Side-chain recognition between a minibinder and a Bacillota nucleotidyltransferase domain

The surface covered by the binder is a patch of exposed strands, bordered by helices and by loops rich in acidic side chains. It belongs to a nucleotidyltransferase domain-containing protein from Bacillota, and the binder is a helical miniprotein of 63 residues. All structures here are computer models, and every effect on binding is a prediction drawn from them rather than a measurement.

Target sequence: MYVWNREGGTAVCTKNDLKTILKKITAVYRSVYGEDIVKIVLYGSYARGDYQNDPDIDVVAIVRGERQDLQERLKKVWDVSSDLELEYETIVSPTVIPFGEYEKYKDDLPYYRNIQNEGVDIVA

Starting binder sequence: MPLLPEELEQYVVKPLAREFRRYGISFKEIRRALWRLYESNRDMSEEAFYNLAERVLRKMKAQ

Co-folded model of the target and the binder:
Amino acid sequence: MYVWNREGGTAVCTKNDLKTILKKITAVYRSVYGEDIVKIVLYGSYARGDYQNDPDIDVVAIVRGERQDLQERLKKVWDVSSDLELEYETIVSPTVIPFGEYEKYKDDLPYYRNIQNEGVDIVA
Amino acid sequence: MPLLPEELEQYVVKPLAREFRRYGISFKEIRRALWRLYESNRDMSEEAFYNLAERVLRKMKAQ
Repeated sequence: MYVWNREGGTAVCTKNDLKTILKKITAVYRSVYGEDIVKIVLYGSYARGDYQNDPDIDVVAIVRGERQDLQERLKKVWDVSSDLELEYETIVSPTVIPFGEYEKYKDDLPYYRNIQNEGVDIVA
Repeated sequence: MPLLPEELEQYVVKPLAREFRRYGISFKEIRRALWRLYESNRDMSEEAFYNLAERVLRKMKAQ
């Protein structure tokens, strides 16, 4: 059974469910990218605390390496996140940004600024 | 302005996944289809790619 938010929309996962999902996503990020991970960041509505109907779990890993390689390996993370989406009936959206790109553009690109300004670092 | 991979996921894949989920196409299938489409269309703007992606998903819905 889903837990409804106060707006009466679609399900919002519980605090324990969110912790479980983030733990599993962090584990697969570490399995895929290893010591190249600089940080893993939760952002979006769950980080802001203003989630609405059908909120997303938005997570990004900032990783040392080249974009093409990092993006290709992200497919392994999506294998796990797809299982979590089915299990918890919620959207889980992992992404990856090369560390060099993030440092170069974090004050310029709107998407990177959002991660920087509202993101919450989760387990290193 | 070409669409970055992380922008594709946030601005195209997620919105279309929500829209088309009610038609029996899983988020996994949508992500796979749209990322494959993106690999051949990296120079498209967000708006142009969104419109193309929506047309592709409509054909998948018809099946």

Each step makes one or more swaps in the working design, the best binder so far, and is compared with it.

Step 1. Binder glutamate 6 goes to alanine and arginine 31 to glutamate. Glu6, in the first helix, forms a salt bridge with target Arg67, hydrogen-bonds to Tyr112 and lies against Thr95, Ile97 and Tyr111. Arg31, in the second helix, rests on target Trp78. The pair is predicted to diminish binding severely and is dropped. The model finds no reliable placement for the binder. Removing a well-connected carboxylate and reversing a charge near the target's Glu85 could each be costly, and their effects cannot be separated.

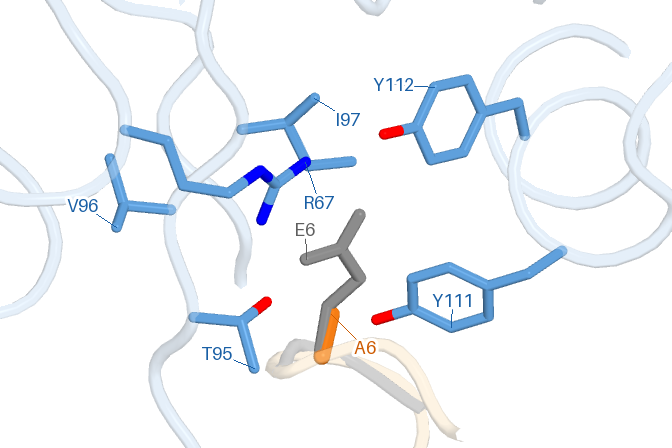
Glutamate 6 to alanine, overlaid on the earlier design's pose near target Arg67, Tyr111 and Tyr112, with the old side chain gray, the new one orange and target residues blue. Dashes in these pictures mark polar contacts in a single prediction; the text goes by what most predictions agree on, which may be fewer bonds.

Step 2. The swap is phenylalanine 27 to valine, in the binder's second helix, where the ring touches target Glu85 and Ile91. It comes out ahead in the prediction and enters the working design. Valine keeps only the Glu85 contact, but binder Leu4 now reaches target Tyr112, Glu9 settles against Ser93, and Arg21 meets Ile91. A smaller side chain may let the whole binder seat more closely.

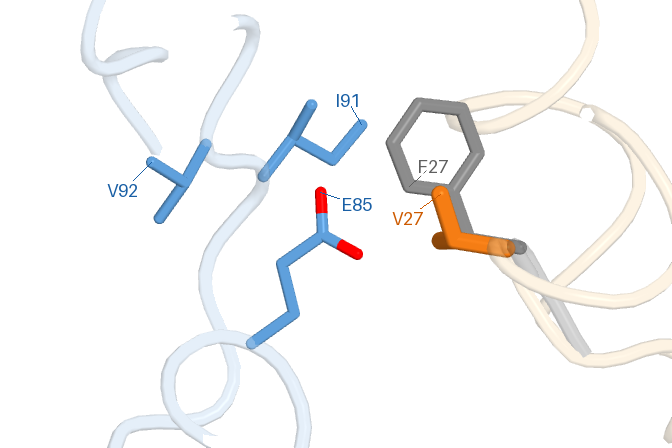
Phenylalanine 27 to valine, with target Glu85, Ile91 and Val92.

Step 3. Tyrosine 11, a first-helix residue that only grazes target Tyr111, goes to tryptophan. Predicted binding is essentially unchanged, so tyrosine stays. The larger ring makes the same glancing contact, apparently finding no more surface to cover.

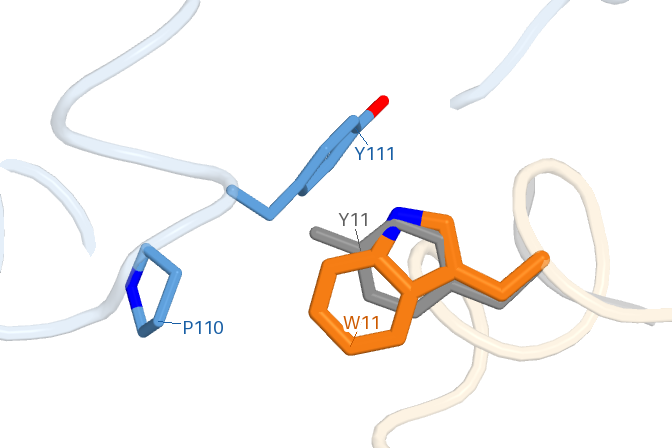
Tyrosine 11 to tryptophan, beside target Pro110 and Tyr111.

Step 4. Farther along that helix, arginine 18 goes to tyrosine. The arginine pairs with target Asp56 and leans on Ile91. This swap is predicted to diminish binding and is set aside. Tyrosine still touches Ile91, but the salt bridge is gone, as is binder Arg21's contact with Ile91. The acidic loop probably prefers a cation to a neutral ring.

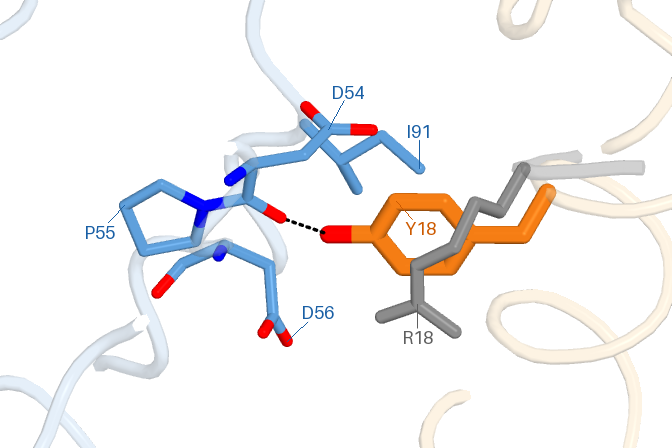
Arginine 18 to tyrosine, with target Asp54, Asp56 and Ile91.

Step 5. Glutamate 6 to aspartate shortens the binder side chain that links target Arg67 with Thr95, Ile97, Tyr111 and Tyr112. The variant comes out behind in the prediction, and glutamate remains. Aspartate preserves the salt bridge and hydrogen bond but no longer touches Thr95, while binder Leu4 loses Tyr112. Reach thus seems to matter here as well as charge.

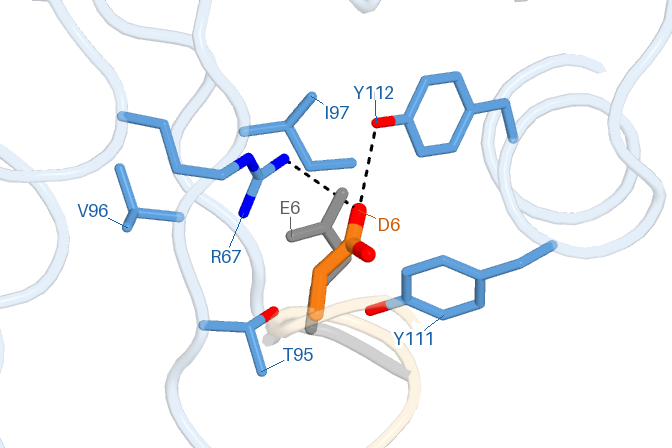
Glutamate 6 to aspartate, among target Arg67, Thr95, Ile97, Tyr111 and Tyr112.

Step 6. Proline 5, which sits at the start of the binder's first helix against target Arg67 and Gln71, goes to aspartate. The swap is predicted to boost binding and is carried forward. Aspartate holds on to Gln71 and turns the Arg67 contact into a salt bridge, the likely source of the gain. A negative charge also generally suits the amino end of a helix.

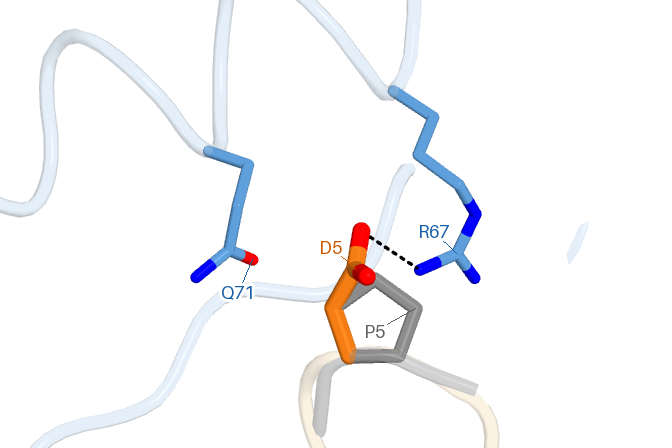
Proline 5 to aspartate, facing target Arg67 and Gln71.

Step 7. Glutamate 7 goes to arginine, at a first-helix position that rests on target Tyr111. The variant falls far behind in the prediction and is discarded. Arginine hardly reaches Tyr111, and binder Leu4 parts from Tyr112. These losses seem small for so large an effect, and a positive charge may also be unwelcome on the end of the helix that faces target Arg67.

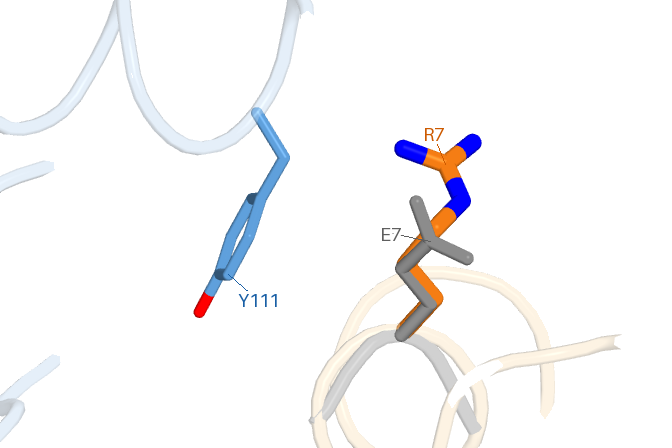
Glutamate 7 to arginine, beside target Tyr111.

Step 8. The swap is glutamine 10 to arginine. From the binder's first helix, glutamine hydrogen-bonds to target Tyr43 and Asp58 and lies against Tyr43 and Tyr111. The change is predicted to diminish binding and is not kept. Arginine retains only Tyr111 and forms no salt bridge with Asp58, perhaps because it is too bulky to fit the site.

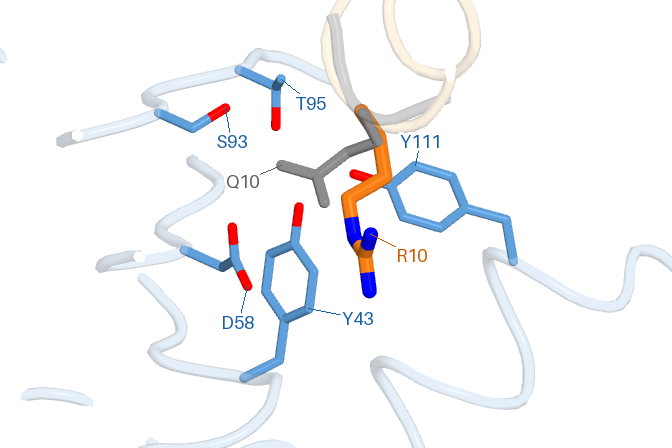
Glutamine 10 to arginine, with target Tyr43, Asp58 and Tyr111.

Step 9. Binder glutamate 6 goes to tryptophan and arginine 31 to glutamate. Glu6 still holds target Arg67 and the neighboring tyrosines, while Arg31 by now adds a salt bridge with Glu85 and a hydrogen bond to the Val92 backbone to its Trp78 contact. The pair comes out far behind in the prediction and is abandoned. No dependable bound arrangement emerges. The bulky ring cannot pair with Arg67, and the new glutamate would be expected to repel Glu85, so either swap could be responsible.

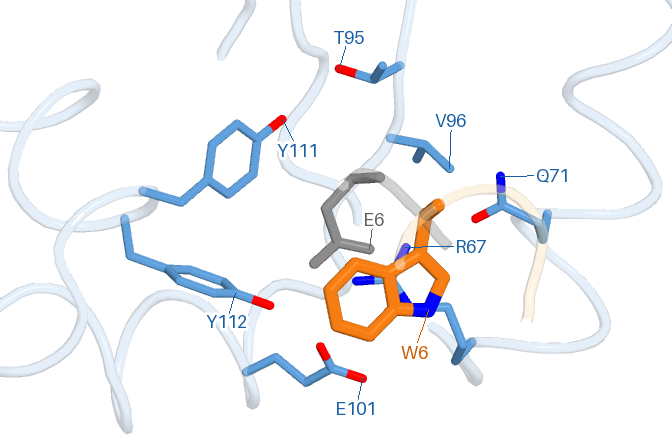
Glutamate 6 to tryptophan, near target Arg67, Thr95, Tyr111 and Tyr112.

Step 10. Leucine 4 goes to glutamine and glutamine 10 to leucine. Leu4, in the binder's opening loop, touches target Tyr112, and Gln10 hydrogen-bonds to Tyr43 and Asp58. Together the swaps are predicted to diminish binding sharply, and neither is retained. Gln4 leaves Tyr112 and merely brushes Arg67. Leu10 lies against Tyr43 and Tyr111 without hydrogen bonds, and target Ile91 trades binder Arg18 for Lys14. Lost nonpolar contact at position 4 or a greasy side chain near Asp58 might explain the drop.

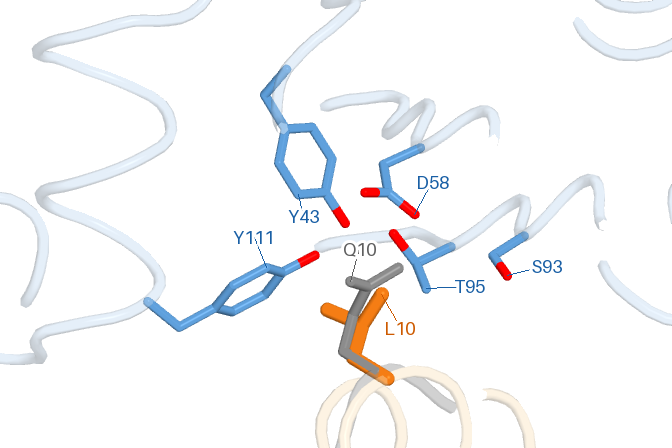
Glutamine 10 to leucine, with target Tyr43, Asp58 and Tyr111.

Step 11. Serine 26 goes to threonine and tryptophan 35 to phenylalanine. Ser26 lies in a binder loop with no lasting target contact, and Trp35, in the second helix, touches target Gln71. The combination comes out ahead in the prediction, and both swaps join the working design. Thr26 remains uninvolved, whereas Phe35 lies against target Trp78. Binder Leu4 gains Arg67, and Lys14 takes Arg18's place at Ile91. The aromatic pairing is a plausible cause, although it is not tested alone.

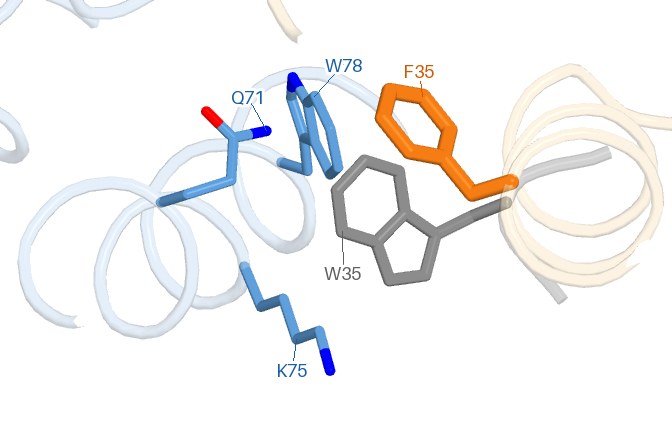
Tryptophan 35 to phenylalanine, near target Gln71, Lys75 and Trp78.

Step 12. Binder glutamine 10 goes to alanine and isoleucine 30 to threonine. Gln10 now hydrogen-bonds to target Tyr43, Asp58 and Ser93, while Ile30, in the second helix, makes no steady contact. The pair is predicted to boost binding and is adopted. Alanine touches only Tyr111, and Thr30 stays off the interface, but binder Tyr11 closes on Tyr111 and Lys14 on Asp58. Glutamine's hydrogen bonds therefore look dispensable. A small residue may leave its neighbors room that arginine and leucine do not, though Thr30 could share the credit.

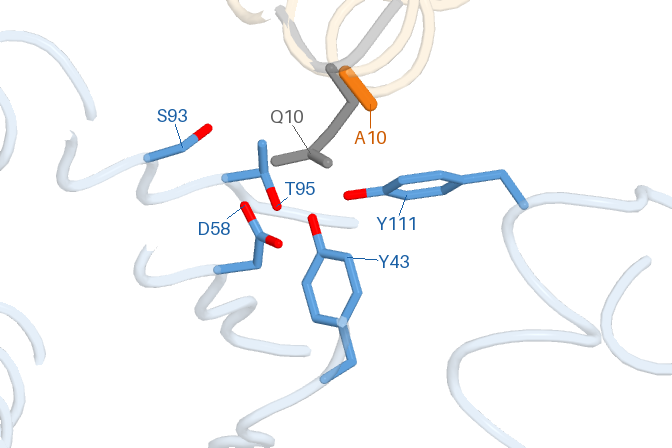
Glutamine 10 to alanine, with target Tyr43, Asp58, Ser93 and Tyr111.

Step 13. Arginine 21 goes to valine and arginine 31 to leucine. Binder Arg21 pairs with target Asp54 and touches Ile91, while Arg31 engages Trp78, Glu85 and the Val92 backbone. A steep loss of binding is predicted, and both arginines stay. The variant cannot be placed on the target with confidence. Neither nonpolar replacement can form a salt bridge, which probably matters, but the cost of each is unknown.

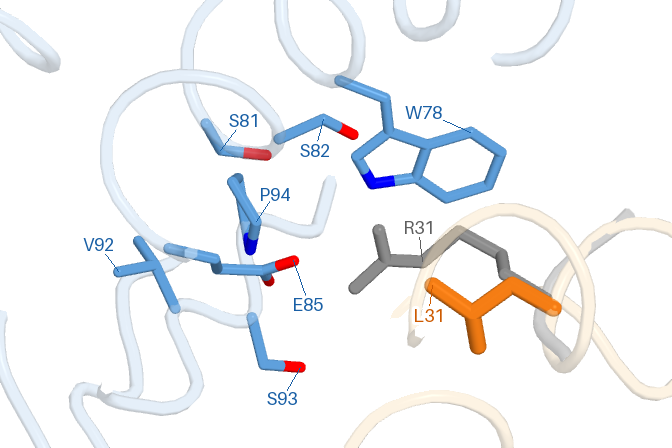
Arginine 31 to leucine, overlaid on the earlier design's pose near target Trp78, Glu85 and Val92.

Step 14. In the binder's second helix, lysine 28 goes to leucine and arginine 31 to methionine. Lys28 touches target Ser82, and Arg31 spans Trp78, Glu85 and Val92. The prediction puts this variant far behind, so it is passed over. Its position on the target is again uncertain. Methionine offers much of arginine's length without its charge or hydrogen-bond donors. Every variant lacking Arg31 fares this poorly, which suggests an anchoring role, although each carries another swap too.

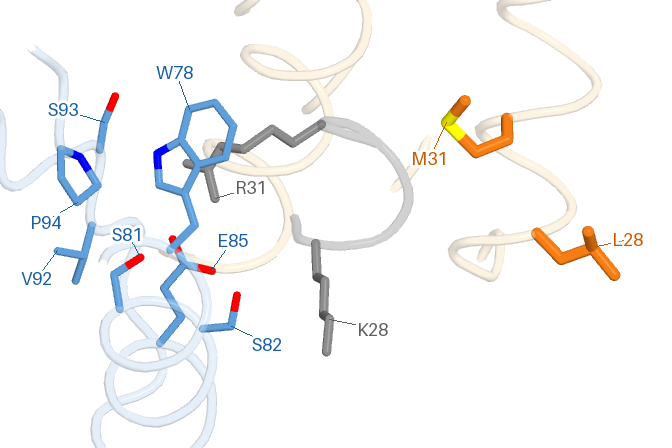
Arginine 31 to methionine and lysine 28 to leucine, overlaid on the earlier design's pose near target Trp78, Ser82 and Glu85.

Step 15. Arginine 42, in a binder loop with no regular target contact, goes to proline. The prediction comes out about level, and the working design stands. Proline is likewise clear of the target, and the loop seems to tolerate its rigidity.

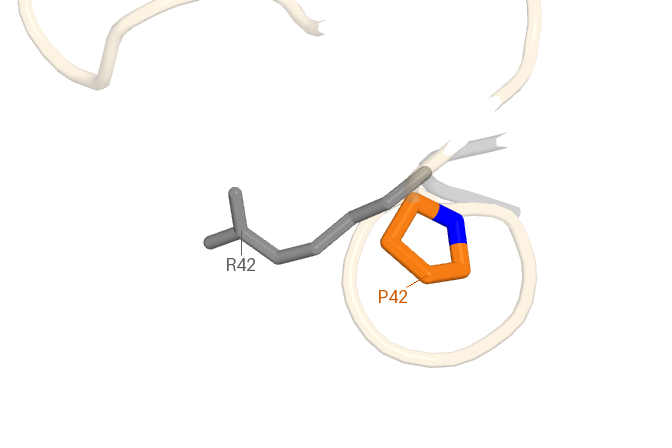
Arginine 42 to proline, with no target residue close enough to draw.

Step 16. Arginine 36 to glutamate reverses a charge on the binder's second helix, at a position with no steady partner on the target. Predicted binding hardly moves, and arginine is kept. Glutamate finds no partner either, so charge here probably matters little.

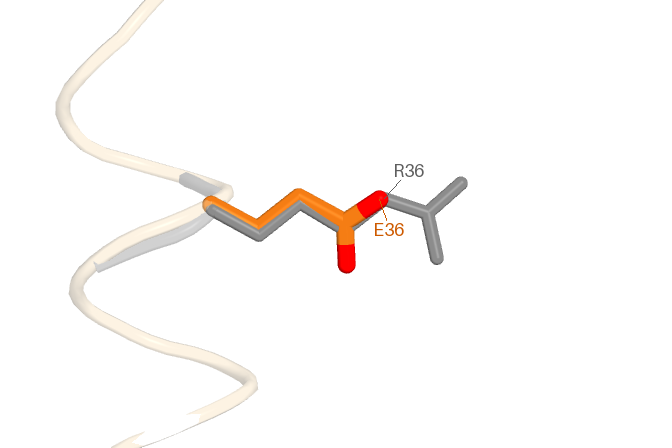
Arginine 36 to glutamate, with no target residue within drawing range.

The best design overall is the one reached in step 12, carrying Asp5, Ala10, Thr26, Val27, Thr30 and Phe35. It comes out far ahead of the starting binder in the prediction, and its interface is modelled with confidence.

Final binder sequence: MPLLDEELEAYVVKPLAREFRRYGITVKETRRALFRLYESNRDMSEEAFYNLAERVLRKMKAQ

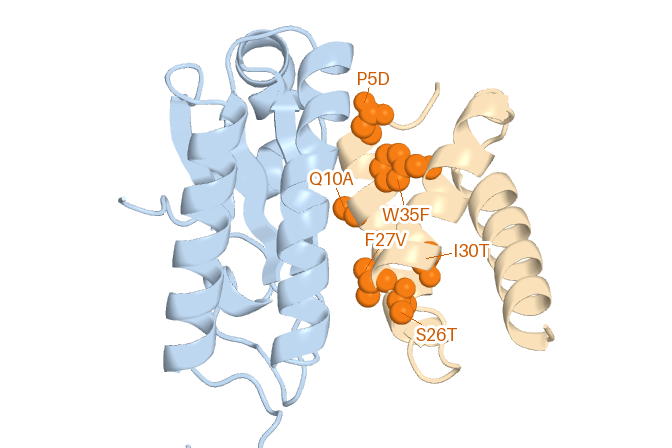
The final complex, with the target pale blue, the binder pale orange and side chains that differ from the start as orange spheres.

For this target, the predictions favor a first helix that is acidic at one end and basic farther along. Binder Asp5 and Glu6 pair with target Arg67, with glutamate's full length preferred at position 6. Leu4 and Glu7 lie against the target's Tyr112 and Tyr111, and Glu9 hydrogen-bonds to Ser93. Binder Lys14, Arg18 and Arg21 meet the acidic group of Asp54, Asp56 and Asp58. On the second helix, the favored arrangement has Arg31 joining target Glu85, Trp78 and the Val92 backbone, with Phe35 also against Trp78.

The predictions also favor smaller side chains at binder positions 27 and, less certainly, 10. They weigh against arginine at 7 or 10, a neutral ring at 18, and combinations that remove Glu6 or Arg31. The swaps tried at positions 11, 36 and 42, on the margin of the interface or beyond it, make little predicted difference.